# Designing a minibinder against a DUF2314 protein

A phenylalanine on a helix, with a lysine beside it and glutamates a turn away on either side, was the landmark of this site. The target was a DUF2314 domain-containing protein from Weeksellaceae, possibly just one domain of it, and the binder was a 92-residue miniprotein. Every structure here was modeled, and every verdict on binding is a prediction drawn from those models, with nothing measured.

Target sequence: MDRIQRGEEPIIFSLSEDDKEMNSAIELANKTLIDFDEALKFSENENFALKIRYDINNKLEHIWAVNIEKIDDDYFGIIDNLPNSVIDIKLTDKVKIEKDKISDWMFSKKGKLLGGFTIRVIRNRMSQLEKEKFDKEFILSID

Starting binder: MPENNISFNEIFLDPNLEKMTEEELEEYGLERMLELLKARKEHGIFGPYVHVIWDKDELSIFLVIREGNNIKVTHKGKKYTLEEFEEKVKKQ

Folding the sequences together gives this model.
Amino acid sequence: MDRIQRGEEPIIFSLSEDDKEMNSAIELANKTLIDFDEALKFSENENFALKIRYDINNKLEHIWAVNIEKIDDDYFGIIDNLPNSVIDIKLTDKVKIEKDKISDWMFSKKGKLLGGFTIRVIRNRMSQLEKEKFDKEFILSID
Amino acid sequence: MPENNISFNEIFLDPNLEKMTEEELEEYGLERMLELLKARKEHGIFGPYVHVIWDKDELSIFLVIREGNNIKVTHKGKKYTLEEFEEKVKKQ
Repeated sequence: MDRIQRGEEPIIFSLSEDDKEMNSAIELANKTLIDFDEALKFSENENFALKIRYDINNKLEHIWAVNIEKIDDDYFGIIDNLPNSVIDIKLTDKVKIEKDKISDWMFSKKGKLLGGFTIRVIRNRMSQLEKEKFDKEFILSID
Repeated sequence: MPENNISFNEIFLDPNLEKMTEEELEEYGLERMLELLKARKEHGIFGPYVHVIWDKDELSIFLVIREGNNIKVTHKGKKYTLEEFEEKVKKQ
């Protein structure tokens, strides 16, 4: 017995398979990937990034890549996170990004965040004080 | 080299991290942030980004900004150079 958890659960910034809100955000990112592709065509849009799902040795990790290029139907980017040690990918590696491994996308337009659906899930879980700190530091307007 | 790339780095908590005390989780986050900052400096990546680590009472948010060729870290309202931040982490 005793897996009873009170309603005060910790705020989880994980992409576990059981996180329904995060999984819905990932699905929305996939459904709207065409918007990312179209945005790439316009020079006023900046800060393109794709979030990549890696599943290695039964460890699930999501890592952002930047400097996105789309060549035909293939995506390429530069790893901009420091992965855990079990992943054989390093900061600044140029990687091919498979479409079915994309878990989020983002870009900015005139200082505003577009996409970033998993970022928005995390932000929505923050207290008001935490949101104010986050918004002050993130430098893109969210909404 | 993109100089003003904005990046969002979230440490998505491994389920094993949920078993850590708040002090252990903060230490883990500080060590990961330091490792990341050293790697970014080595590769000349200085754009701003946000590093989010959950804790129960206060969300630990790091802002890394570029001031010229220098890295500054904001943590809990205090700013550090990279060297100052490394010293802070080593004292834990």

The landmark was target F134, approached by the binder's three first strands. Swaps always refer to the binder, and each variant was compared with the parent sequence, the best design up to that point.

## The first and third strands

The first variant combined F8L, L13I, I45L and L63Q. Binder F8 had lain against target I119, F134 and F138, with a backbone hydrogen bond to W64. L13 had paired backbones with target F13, I45 had touched target L91, and L63 had met target E137. The variant scored below the parent sequence, and no reliable placement emerged. Shrinking F8 may have underfilled a hydrophobic hollow, though any of the swaps could have been responsible.

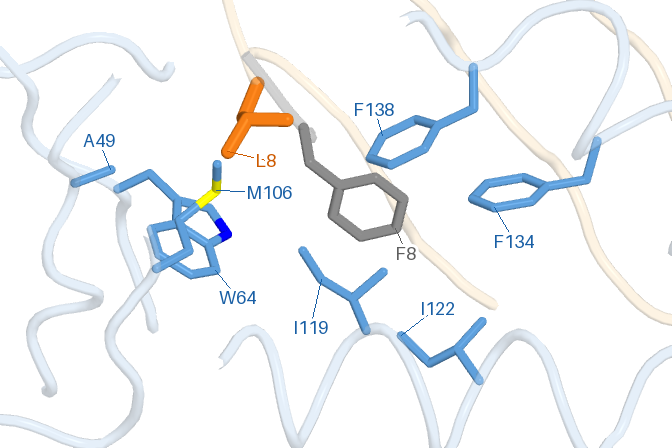
F8L near target W64, I119, F134 and F138, with the old side chain gray, the new one orange and target residues blue. The close-ups each come from a single predicted structure, whose polar contacts are dashed; some don't hold up in repeat predictions, and the text doesn't count them.

L63F then came alone, replacing the leucine against target E137. The calculation had no real preference. The binder shifted and the ring found no lasting partner, which may explain why the extra bulk brought nothing. The parent sequence stayed.

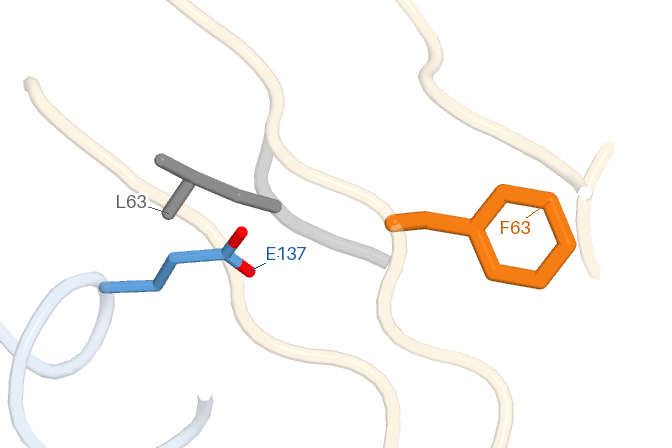
L63F beside target E137.

I11L changed a first-strand residue without a steady target contact. It scored about level with the parent sequence and was not kept. The leucine only grazed target F13, and new contacts elsewhere, including binder E18 against target I4, yielded no net gain.

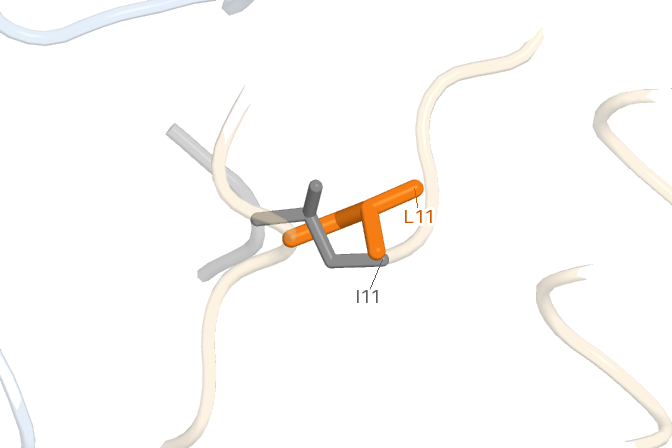
I11L, with no target residue close enough to be drawn.

## The N-terminal loop and the helical face

The next variant carried N5Q, I6P, I11L and I45L. Binder N5 had hydrogen-bonded to target N67, while I6 had rested on target N47, I139 and L140 and made a backbone hydrogen bond to N47. I11 had lacked a steady partner, and I45 had touched target L91. This was a better predicted binder and became the parent sequence.

In the shifted complex, Q5 lay along target N47 and V66. P6 lost the backbone bond but added target F138 to its neighbors, L11 brushed target N84, and L45 kept target L91. Proline may have stiffened the loop against a hydrophobic patch, but its contribution was not isolated.

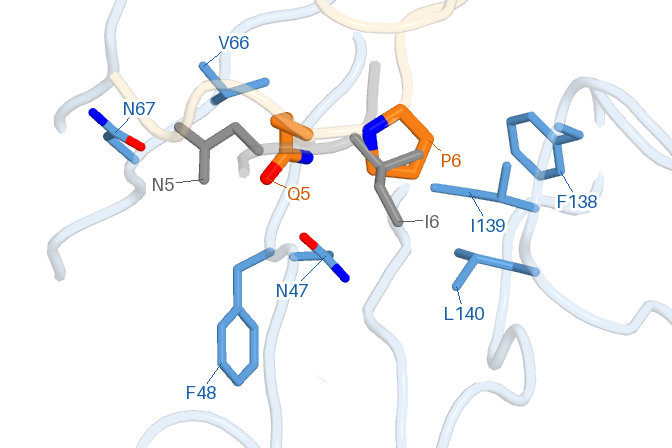
I6P and N5Q among target N47, V66, N67, F138, I139 and L140.

L63F was tried again on this background, where the leucine touched target K133 and E137. The variant scored above the parent sequence and replaced it. The binder moved, and F63 settled against target K133 and F134. An aromatic ring can cover both a lysine's aliphatic stem and another ring. Since the same swap had been neutral earlier, its value apparently depended on how the rest of the binder positioned it.

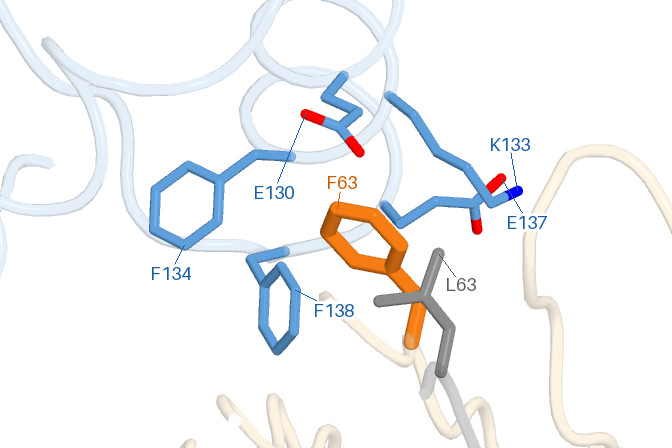
L63F near target E130, K133, F134, E137 and F138.

## The long loop and the binder's helix

D14E, E18R, M20F and E35K came together. Binder D14 and E35 had only brushed target F13 and L82, respectively, and E18 and M20 had no steady partners. The variant was strongly disfavored by the calculation, which could not place it with confidence. Such light contacts did not explain the loss, although reversing two charges may have mattered.

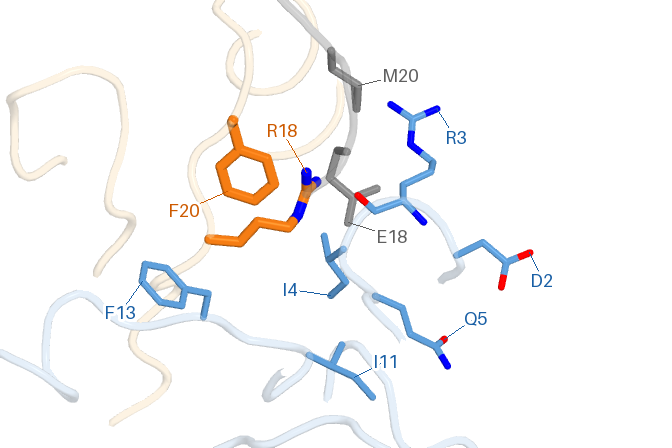
E18R and M20F overlaid on the parent complex, near target R3, I4, I11 and F13.

Another variant joined M20N, R32W and D57V. Only R32 had steadily engaged the target, hydrogen-bonding to its P83 backbone and to N84. By the model, this design was far less likely to bind, and its position was uncertain. Tryptophan cannot reproduce arginine's flexible reach and multiple hydrogen-bond donors, which was one possible cause.

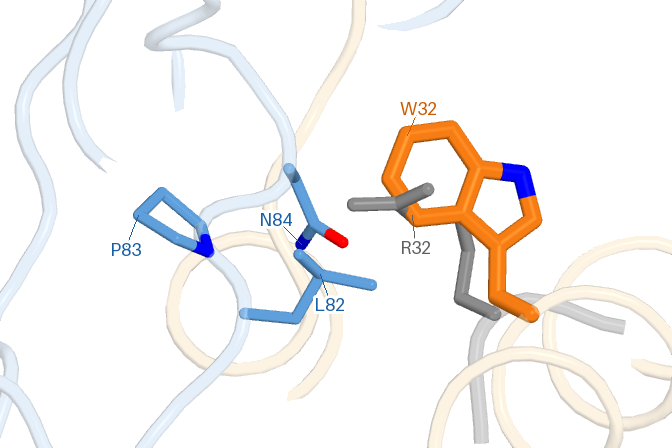
R32W overlaid on the parent complex, beside target L82, P83 and N84.

P2Q, L11H and D14F altered residues that had touched target N67, rested on target N84 and grazed target F13, respectively. The result scored far below the parent sequence, with no dependable binding geometry. Losing the aspartate, or putting a polar ring in the first strand, might have contributed.

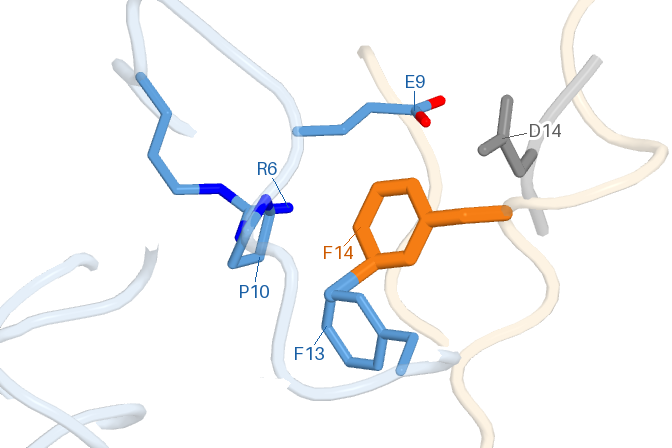
D14F near target R6, E9, P10 and F13.

P6E, L11I, F12S and H43Q followed. Binder P6 had nestled among target N47, F138, I139 and L140, and L11 had met target N84. F12 had covered target F13 and L15, and H43 had touched target T92. This was a much poorer predicted binder, lacking a credible docked arrangement. A charge at position 6 and a small polar group at 12 plausibly gave up hydrophobic contact.

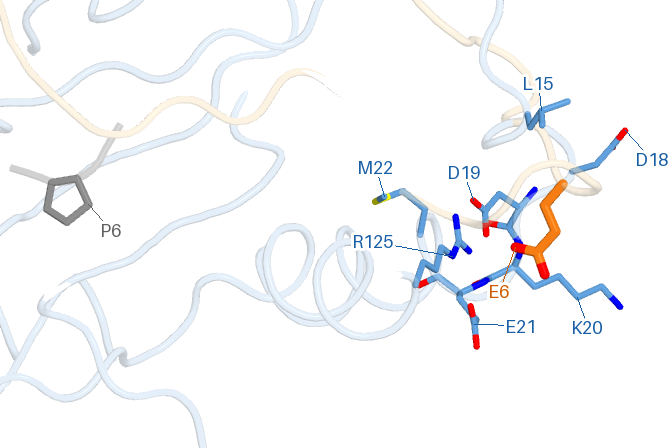
P6E overlaid on the parent complex, with target L15, D18, D19, M22 and R125 drawn.

The next swaps were L17Y, L45D, I65N and T74W. Binder L17 had no steady partner, while L45, I65 and T74 had leaned on target L91, E137 and K133, respectively. The variant was far inferior by the score and could not be positioned reliably. Aspartate seemed a poor match for target L91, but the blame could not be divided.

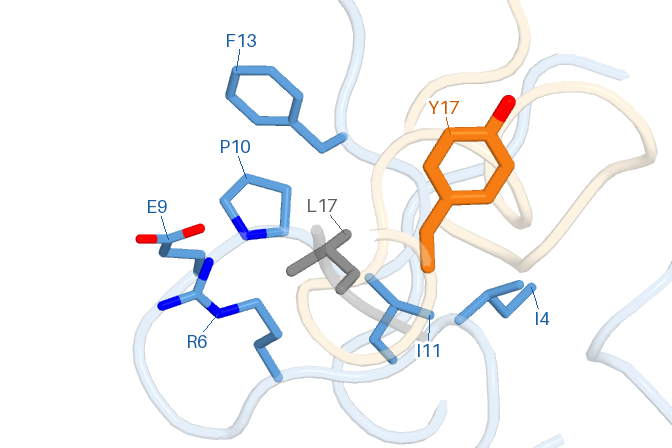
L17Y overlaid on the parent complex, near target I4, R6, I11 and F13.

L17V and E18K, at loop positions with no steady target contact, accompanied A39L, where alanine had just reached target L91. The calculation heavily disfavored the combination and found no convincing complex. Leucine might have crowded the helix's contact face, though the old contacts offered little evidence.

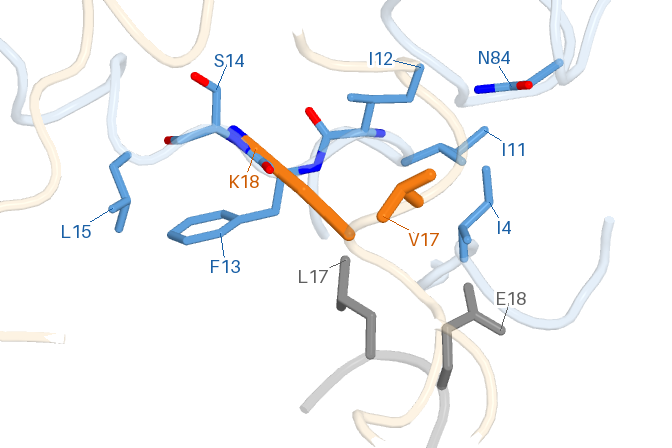
L17V and E18K overlaid on the parent complex, near target I4, I11, F13 and L15.

D14V was tested alone, removing the aspartate that skimmed target F13. It scored far below the parent sequence, with no trustworthy placement. Here a single swap was responsible, yet the faint contact could not account for it. Aspartate may have supported the loop's shape or supplied a useful charge.

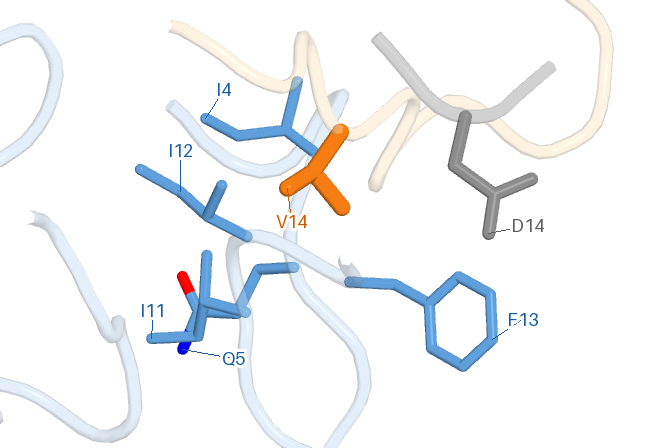
D14V overlaid on the parent complex, near target I4, I11, I12 and F13.

## The edges of the binder's sheet

One variant combined F12Y, D14N, P48M and I65V. Binder F12 had lain on target F13 and L15, D14 had grazed target F13, P48 had no steady partner, and I65 had met target E137. It was a far poorer predicted binder.

The complex shifted, leaving Y12 and N14 with only glancing contacts and V65 with no steady one, although M48 reached target F138. Binder Q5 lost its hydrogen bonds to the backbones of target N47 and F48. Like glutamate, phenylalanine and valine before it, asparagine at 14 came with a large loss, consistent with a specific need for aspartate.

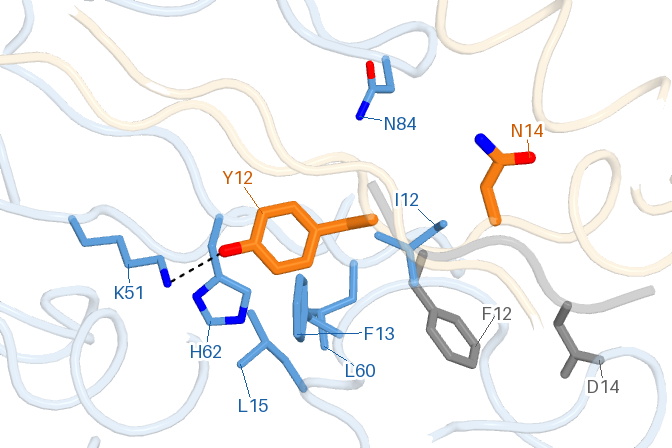
F12Y and D14N near target F13, L15, K51, H62 and N84.

P6A, E35N, P48Y and Y49H came next. Binder P6 had sat against target N47, F138, I139 and L140, E35 had brushed target L82, and the other two had no steady partners. The model judged this variant much less likely to bind. A6 restored a backbone bond to target N47 but lost F138, and Y48 touched target I139. Binder Q5 again lost both bonds to the target backbone, suggesting that the shifted N-terminal loop fitted less well.

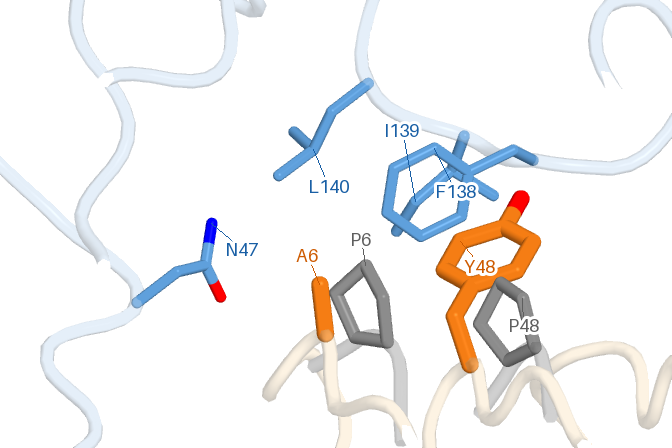
P6A and P48Y beside target N47, F138, I139 and L140.

N9D, L36N and W54Q were made together. Binder N9 had touched target N81, L36 had contacted target N81 and L82, and W54 had rested on target M22. The variant was far superior by the score and became the parent sequence.

D9 stayed against target N81, N36 kept target L82, and Q54 hydrogen-bonded to target R125. As the binder shifted, its F12 gained target M22 and I122, and its A39 gained target L82. Removing the bulky tryptophan may have made room for F12 while giving the arginine a polar partner, though no swap was tested separately.

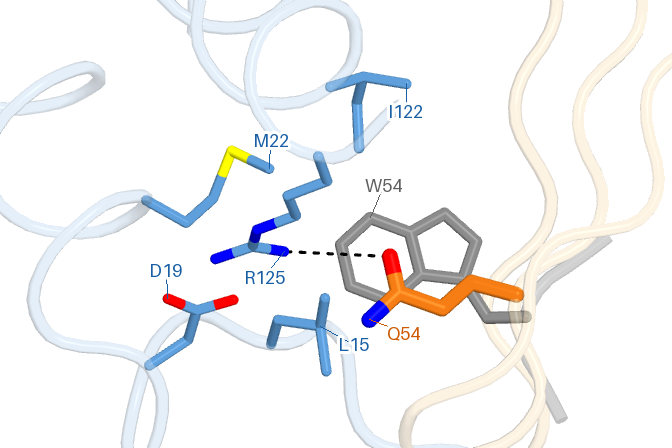
W54Q near target L15, D19, M22, I122 and R125.

## Contacts around the target's helices

M1R, F8N, E35Y and L45K formed the next variant. Binder M1 had touched target V66 and I78, and F8 had fitted among target I119, I122 and F134, its backbone bonded to N81. E35 had met target L82, and L45 target L91. The design scored far below the parent sequence, and its placement was unresolved. Three hydrophobic contacts had been handed to polar or charged side chains, a likely cost.

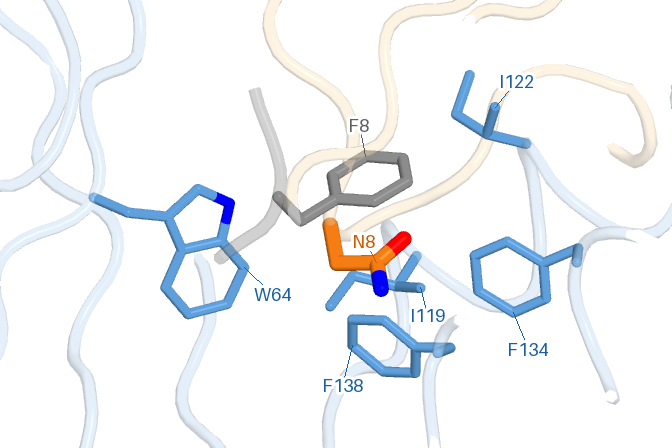
F8N overlaid on the parent complex, among target W64, I119, I122, F134 and F138.

P15E, I61T and N69D changed a proline against target F13, an isoleucine against target M126 and E130, and an asparagine without a steady partner. The calculation strongly disfavored them and gave no secure docking. Reduced nonpolar surface could have been the cause, as could added negative charge facing an acidic target.

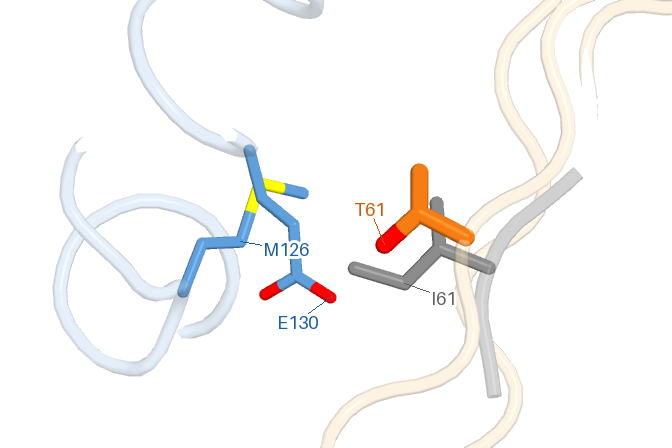
I61T overlaid on the parent complex, beside target M126 and E130.

F63E, alone, replaced the ring lying on target K133 and F134. This was a much poorer predicted binder. The binder shifted, and the glutamate kept target K133 but lost F134 and sat close to E137. Lost aromatic contact and repulsion between like charges probably outweighed any attraction to the lysine.

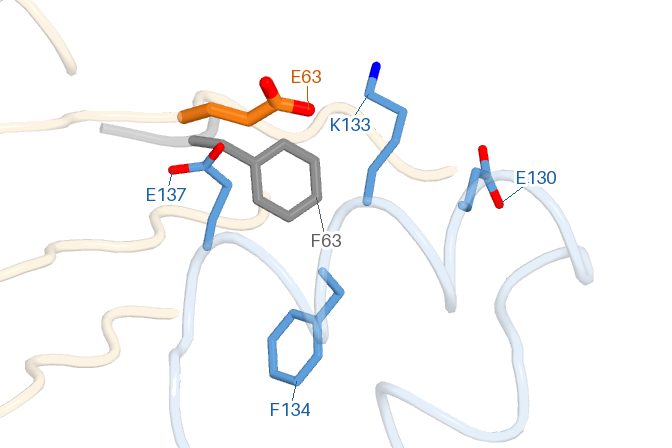
F63E near target E130, K133, F134 and E137.

## What the target wants from a binder

The best design overall carried N5Q, I6P, N9D, I11L, L36N, I45L, W54Q and L63F. It scored far above the starting binder, and its interface was predicted with confidence.

Final binder: MPENQPSFDELFLDPNLEKMTEEELEEYGLERMLENLKARKEHGLFGPYVHVIQDKDELSIFFVIREGNNIKVTHKGKKYTLEEFEEKVKKQ

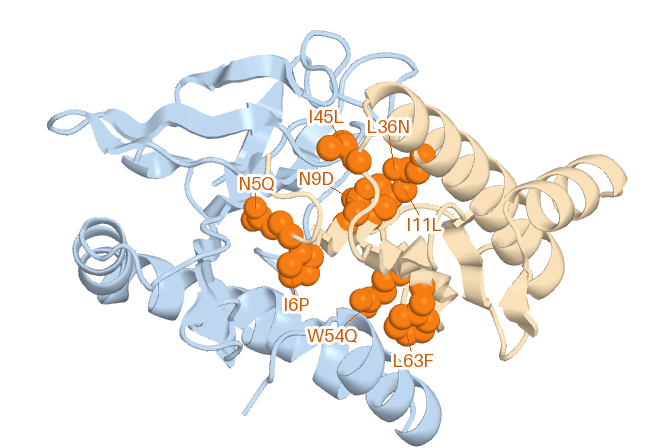
The final complex, with the target pale blue, the binder pale orange and side chains that differ from the start shown as orange spheres.

The predictions favored hydrophobic cover for the target's helices: binder F8 among target I119, I122 and F134, binder F12 on target L15, M22 and I122, and binder I61 against target M126. Single swaps supported phenylalanine at 63, once it could reach target F134, and aspartate at 14, for reasons the contacts left unclear.

On evidence from combined swaps, the calculation also favored proline at 6 against target F138, I139 and L140, and a nonpolar residue at 45 against target L91. Polar partners lined the rim of the favored model, with binder Q5 bonded to the target's F48 backbone, E10 paired with target K51, S7 and R40 with target D80, and Q54 with target R125.

The predictions argued most directly against an acid at 63, beside target E137, and against valine in place of binder D14. More tentatively, they disfavored any other replacement of D14, losing R32 beside target N84, and small or polar side chains at the hydrophobic positions 8, 12, 45 and 61.